A phenylalanine sits on a strand of our target, offering its ring to whatever settles alongside it. The target is a bacterial TonB C-terminal domain-containing protein, and its partner today is a helical minibinder of 66 residues. Every structure and every outcome I describe is computed, not measured.

Here is the target: MLRHPDIQYFVLLKRVFKTTFDPIGALRAAFTNNQITRGSVETVLGVTLDAKGNLAELFVFKSSGISEYDQETLRTIRASAPFSTPPQKLLDAEGVIRMSWTFTVYL

And here is the starting binder: MKELEDAVKNADIKSPRILQGFKRFVGEIKDLVDELKKADESKREELKRKISWGIKATKLHLRPYN

The two are predicted to dock like this:
Amino acid sequence: MLRHPDIQYFVLLKRVFKTTFDPIGALRAAFTNNQITRGSVETVLGVTLDAKGNLAELFVFKSSGISEYDQETLRTIRASAPFSTPPQKLLDAEGVIRMSWTFTVYL
Amino acid sequence: MKELEDAVKNADIKSPRILQGFKRFVGEIKDLVDELKKADESKREELKRKISWGIKATKLHLRPYN
Repeated sequence: MLRHPDIQYFVLLKRVFKTTFDPIGALRAAFTNNQITRGSVETVLGVTLDAKGNLAELFVFKSSGISEYDQETLRTIRASAPFSTPPQKLLDAEGVIRMSWTFTVYL
Repeated sequence: MKELEDAVKNADIKSPRILQGFKRFVGEIKDLVDELKKADESKREELKRKISWGIKATKLHLRPYN
């Protein structure tokens, strides 16, 4: 067991997202349309879970500039819900956990 | 923003990778603050909400290091 049980919760979430995330179609479309101008594609999402692990907020914190890629990252979070119940110590004073999740593909 | 940057700097974060993650995200909040300075009225409330959300998220994740 990890010395910080909170780390295990984030490891579980990362595993689900990694299994669910399927960016190939979006990247293929963007590549075909000459939308890829950098060596990587990256979206940062804002994710809020309530005390039961329900998705309370989801939004694009920082766009990749490729709409289809951003949409696939959003789909990944929605398709992974409902989430495991967060340990109570991870909740803030409002009873939620706020997390940023970065989805990066290196080209 | 200075207060959040100082909170990260003063936190007891021993891992360079974890520290860099905090610094990167604080930098992204700072970019939103800069965008807010130039924003028209239609975008200001959304930017304010994202900035407030980012500050709350950062403070939450700093708690183990205070």

That phenylalanine is the target's F61. The binder's second helix approaches it with F25, I29 and L32. From the third helix, W53 spreads across the target's G46, V47, F59, F61, R98 and M99 and hydrogen bonds to T48. Each mutant is built on the best design so far and compared with it, and edit positions always refer to the binder.

We begin with F to V at position 25. In this mutant, the predicted interaction with the target is weakened. The phenylalanine, in the second helix, rests against the target's F61 and S100, whereas valine only grazes S100. The shorter side chain probably cannot replace the meeting of aromatic rings, and F25 stays.

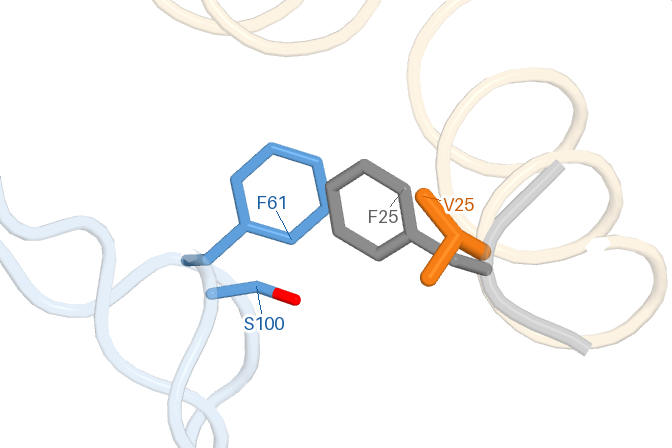
F to V at position 25 beside the target's F61 and S100, with the old side chain in gray, the new one in orange and target residues in blue. The close-ups each come from a single predicted structure, whose polar contacts are dashed; only those that persist from model to model count as bonds in the text.

Next come I to V at position 18 and E to M at position 28, both in the second helix. Under this pair, modelled binding is better. Neither residue at 18 holds a lasting contact. E28 touches the target's K62 but lies near E42, another negative charge. Methionine removes that likely repulsion and lays a flexible, nonpolar chain against V44, F61 and K62. That makes it the more plausible contributor, though the edits are not separated. Both carry forward.

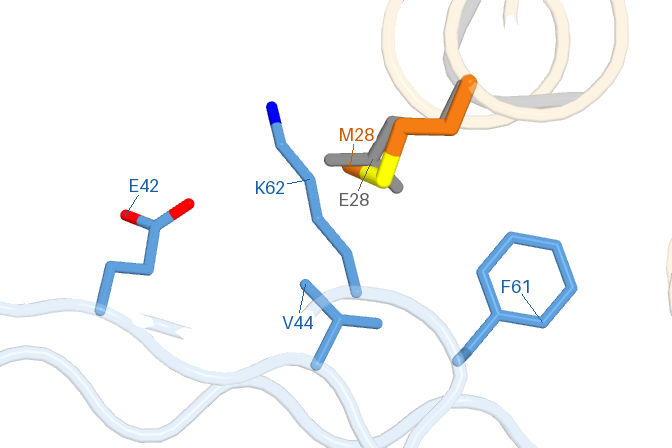
E to M at position 28, with the target's E42, V44, F61 and K62.

Now take L to Q at position 60, in the third helix. Following this edit, predicted binding is enhanced. Leucine leans against the target's D92 and I97. Glutamine keeps those contacts and adds hydrogen bonds to the backbone of L90, V96 and R98, so its amide seems to satisfy polar groups that leucine cannot. Elsewhere, the binder's V18 and F22 meet the target's R3 and L2, while its R17 comes near the like charge of R3. Q60 joins the best design so far.

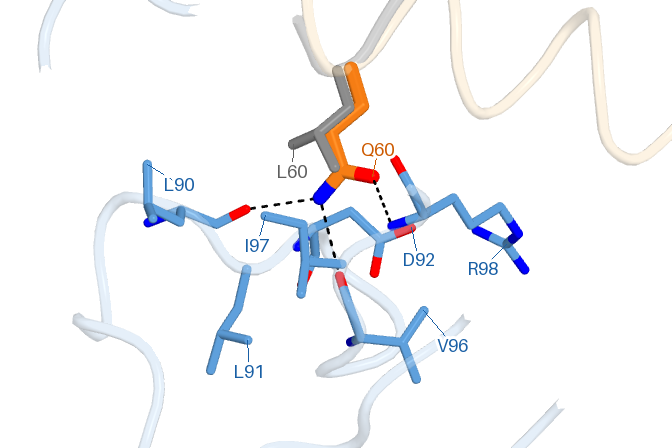
L to Q at position 60, with the target's L90, L91, D92, V96, I97 and R98.

With L to K at position 19, the computed interaction is preserved. This second-helix position makes no consistent contact with either side chain, which may be why a new charge matters so little. We keep L19.

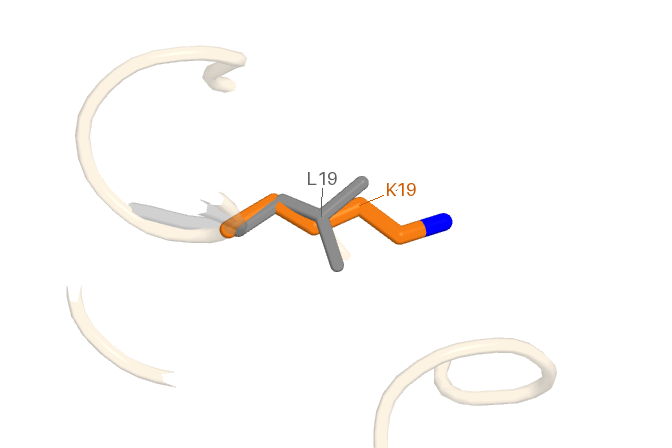
L to K at position 19, with no target residue close enough to be drawn.

Under N to Q at position 66, binding is predicted to be better. This is the binder's terminal residue, in a loop, and neither amide settles against the target. The contacts do not explain the gain, but Q66 carries forward.

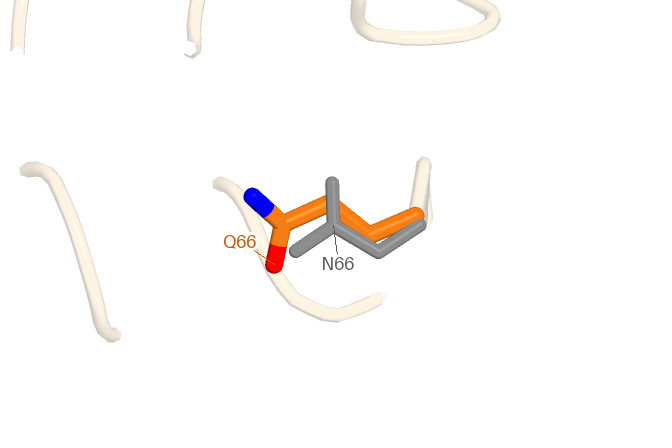
N to Q at position 66, with no target residue near enough to show.

Following F to R at position 25, expected binding is reduced. Arginine loses the ring's contact with the target's F61 and merely brushes S100. Length alone evidently does not suffice, and a flexible, charged chain looks like a poor substitute for a flat, nonpolar face. F25 remains.

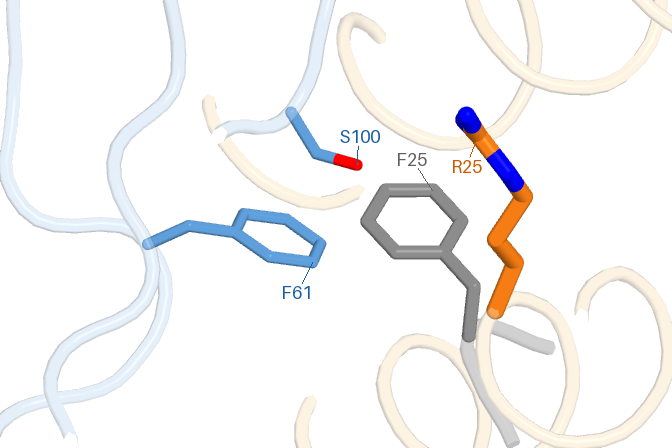
F to R at position 25, with the target's F61 and S100.

The next mutant combines K to Y at position 50 with K to D at position 56, both in the third helix. Its predicted interaction is greatly weakened. K50 lies along the target's F59 and hydrogen bonds to the backbone of V60, and tyrosine keeps only the F59 contact. K56 forms a salt bridge with the target's E94, despite sitting against the positive R98. Aspartate still touches R98 but gives up the bridge. Either loss could matter, and both lysines stay.

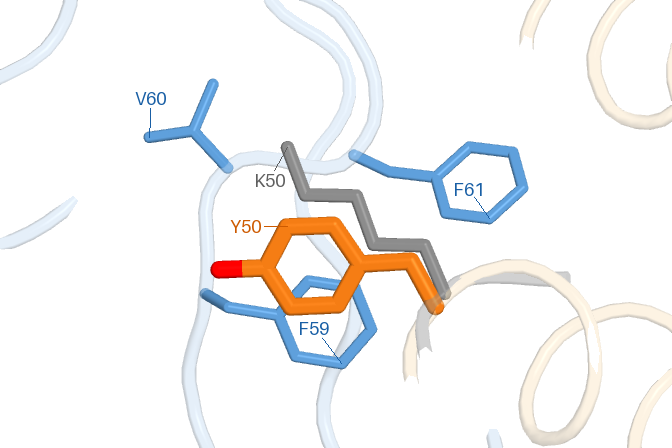
K to Y at position 50, with the target's F59, V60 and F61.

Under F to I at position 25, modelled binding is worse. Isoleucine does reach the target's F61, but it lets go of S100. Being hydrophobic is apparently not enough, since this branched chain fails to span what the ring spans. We keep the phenylalanine.

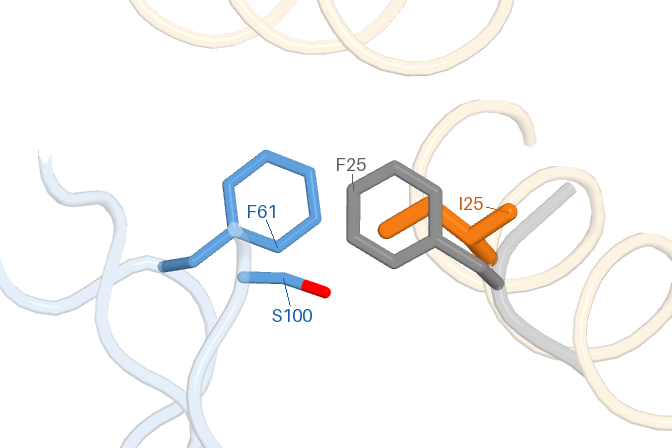
F to I at position 25, with the target's F61 and S100.

Following Q to Y at position 60, predicted binding is reduced. Tyrosine keeps the hydrogen bond to the target's L90 backbone and nestles against L90 and D92, but loses the bonds to V96 and R98 and the contact with I97. The binder's I29 picks up the target's F61, while its H61 leaves the target's F10. A rigid ring with a hydroxyl probably cannot serve the backbone groups that an amide can, so Q60 stays.

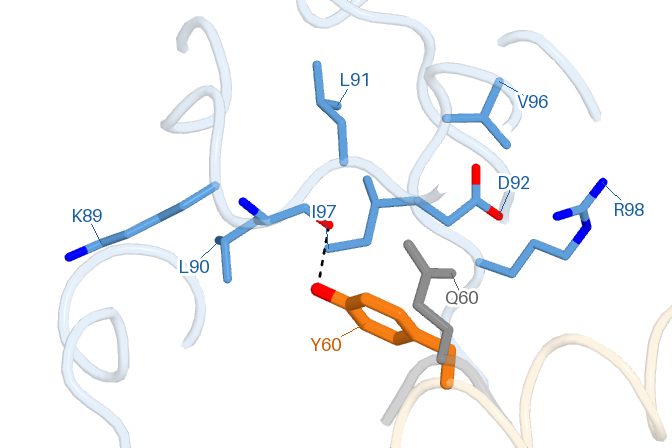
Q to Y at position 60, with the target's K89, L90, L91, D92, V96, I97 and R98.

With F to Y at position 25, the computed interaction is sharply weakened. Tyrosine touches the target's S100 but no longer F61. Perhaps the added hydroxyl has no comfortable place and displaces the ring, though the contacts do not explain why the loss is so large. Of the residues tried here, only phenylalanine sits firmly against both partners, and it remains.

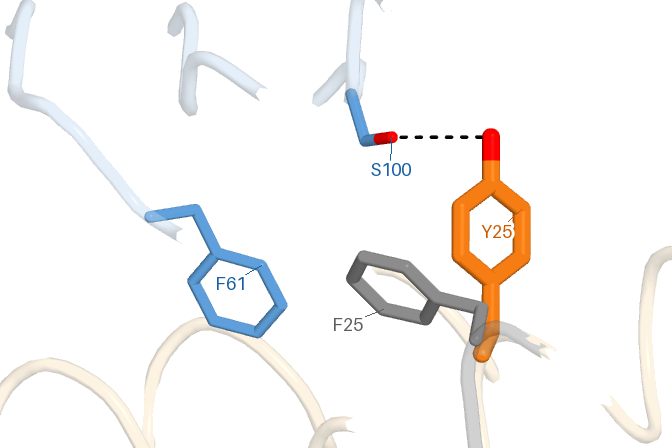
F to Y at position 25, with the target's F61 and S100.

Under R to N at position 24 together with K to L at position 50, expected binding is worse. R24, in the second helix, forms a salt bridge with the target's E42, and the short, neutral asparagine makes no persistent contact. Leucine at 50 preserves the contact with F59 but cannot hydrogen bond to the V60 backbone. We cannot divide the cost between these losses, and neither edit is kept.

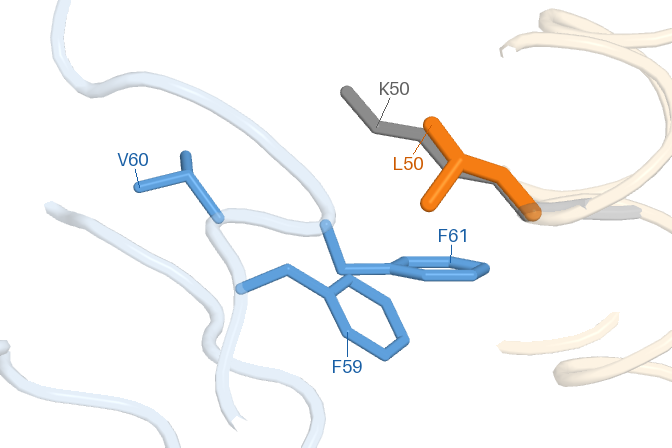
K to L at position 50, with the target's F59, V60 and F61.

Following R to K at position 24 alone, predicted binding is essentially unaltered. Lysine forms the same salt bridge with the target's E42, suggesting that either long, positive side chain will serve. The best design so far retains R24.

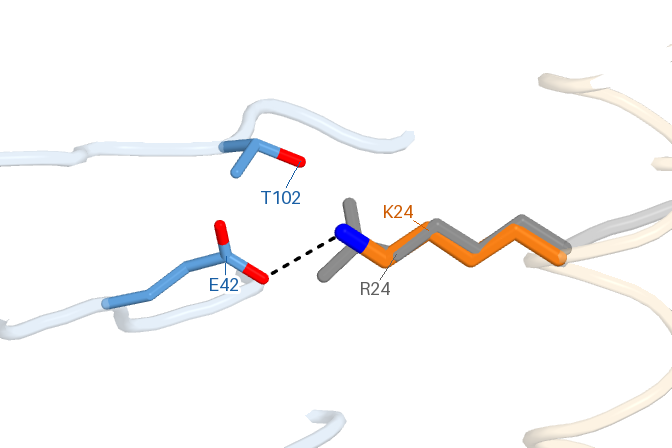
R to K at position 24, with the target's E42 and T102.

In the mutant with M to G at position 28, the modelled interaction is weakened. Methionine covers the target's V44, F61 and K62, while glycine makes only glancing contact with F61. Glycine also tends to loosen helices. The result suggests that methionine offers more than the absence of a negative charge, and M28 stays.

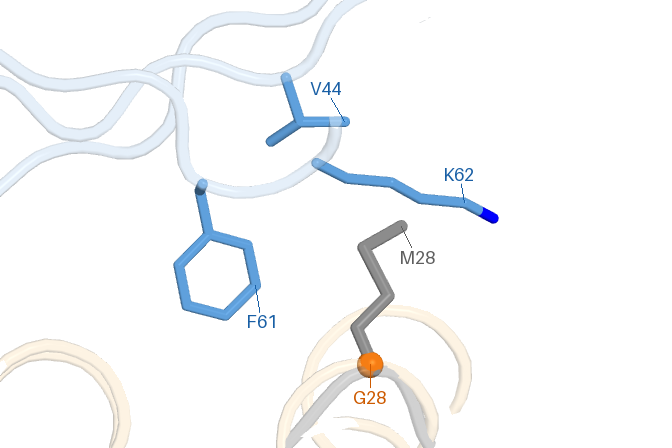
M to G at position 28, with the target's V44, F61 and K62.

Under K to R at position 50, computed binding is practically unaffected. Arginine still lies along the target's F59, now touches F61, and hydrogen bonds to the backbone of F61 instead of V60. A long chain with a donor at its tip seems able to use either backbone site. With no clear gain, we keep K50.

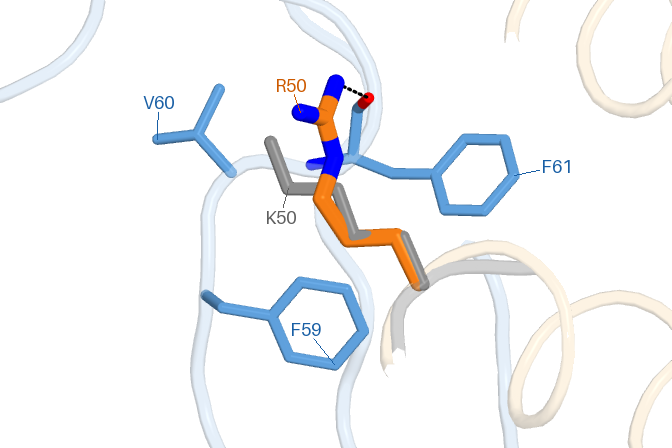
K to R at position 50, with the target's F59, V60 and F61.

Following A to V at position 57, in the third helix, predicted binding is about the same. Alanine touches the target's R98. Valine adds L2 and M99, and the binder's W53 now reaches S100. There appears to be room for a little more bulk, but extra contact does not automatically bring an advantage. A57 stays.

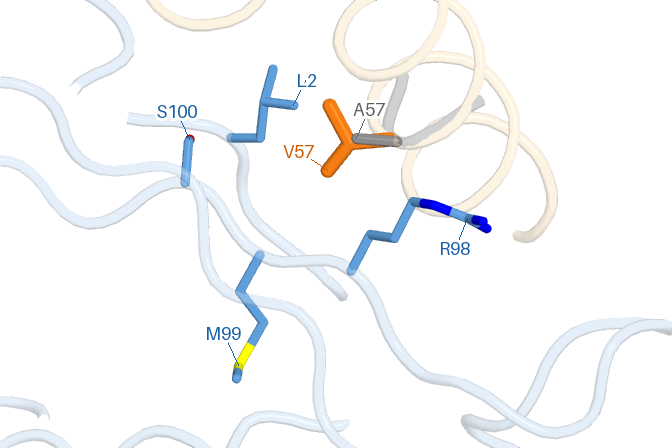
A to V at position 57, with the target's L2, R98, M99 and S100.

Now combine K to P at position 56 with Q to L at position 60. The predicted interaction is greatly weakened. Proline touches the target's R98 but loses the E94 salt bridge, and it is liable to disrupt the third helix. Leucine, the starting residue, gives up glutamine's backbone hydrogen bonds and now lies against F10 and M99.

The whole binder shifts: its H61 loses the target's F10 and R98, and its L4 meets the target's I24, L27 and R28. We have already seen leucine fare worse than glutamine at 60, but proline's share is not isolated. Neither edit carries forward.

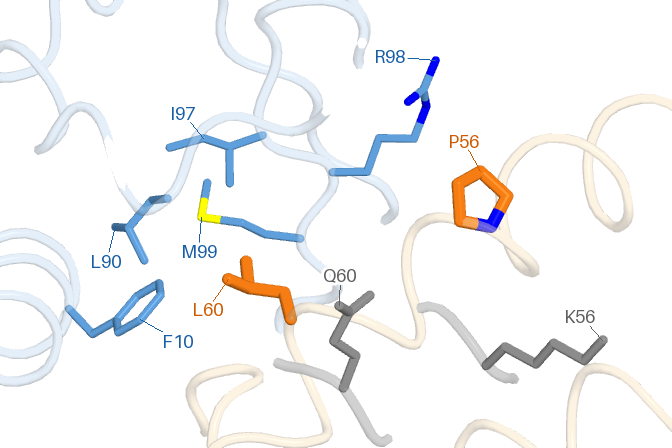
Q to L at position 60 and K to P at position 56, with the old binder laid onto the new pose and the target's F10, L90, I97, R98 and M99 drawn.

Under W to F at position 53 with Q to N at position 60, modelled binding is far worse. Phenylalanine keeps much of tryptophan's footprint but loses the target's F61 and, lacking a ring NH, the hydrogen bond to T48. Asparagine still touches I97 but makes none of glutamine's backbone bonds, presumably because it is shorter.

Nearby, the binder's K50 loses its bond to the target's V60, A57 moves from R98 to M99, and H61 meets M99 and bonds to the backbone of S100 instead of R98. Either smaller side chain could contribute to this rearrangement, and both edits are dropped.

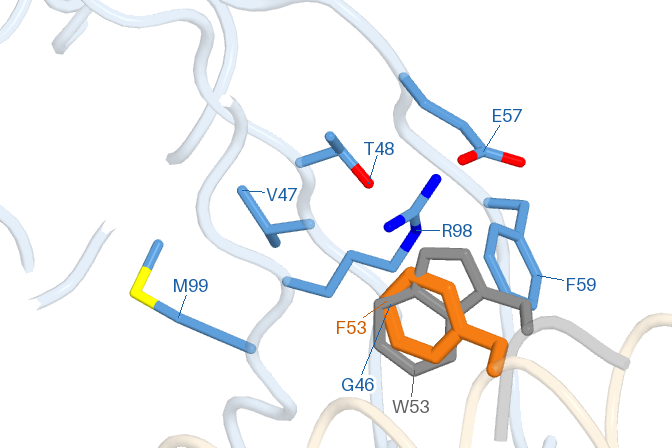
W to F at position 53, with the target's G46, V47, T48, E57, F59, R98 and M99.

The best design overall therefore carries I to V at position 18, E to M at position 28, L to Q at position 60 and N to Q at position 66. It is predicted to bind far better than the starting design, with a confidently modelled interface.

Here is its sequence: MKELEDAVKNADIKSPRVLQGFKRFVGMIKDLVDELKKADESKREELKRKISWGIKATKQHLRPYQ

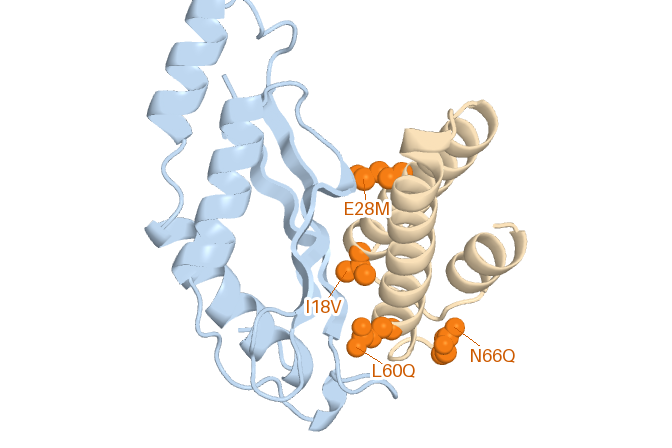
The whole final complex, with the target in pale blue, the binder in pale orange and side chains that differ from the start as orange spheres.

So what does this target want? The predictions favor nonpolar cover around its F61, supplied by the binder's F25, M28, L32 and W53. Position 25 prefers phenylalanine to every smaller, charged or hydroxyl-bearing replacement tried. Methionine suits 28, where glycine leaves the surface uncovered and an acid faces the target's E42. At 60, the predictions favor glutamine, whose amide reaches the target's backbone at L90, V96 and R98, over leucine or tyrosine.

Around these, the favored design has a positive side chain at 24 for the target's E42, a long donor at 50 for the backbone beside F59, and lysine at 56 for E94. Lysine and arginine both serve at 24 and 50, and alanine or valine at 57. The binder's H61, though never edited, adds contact with the target's F10 and the R98 backbone. The case for W53 and for keeping those charges rests on paired edits, so it is less certain. Still, the predictions argue against combinations that strip away these salt bridges and hydrogen bonds, shorten the side chains at 53 and 60, or put proline into the third helix.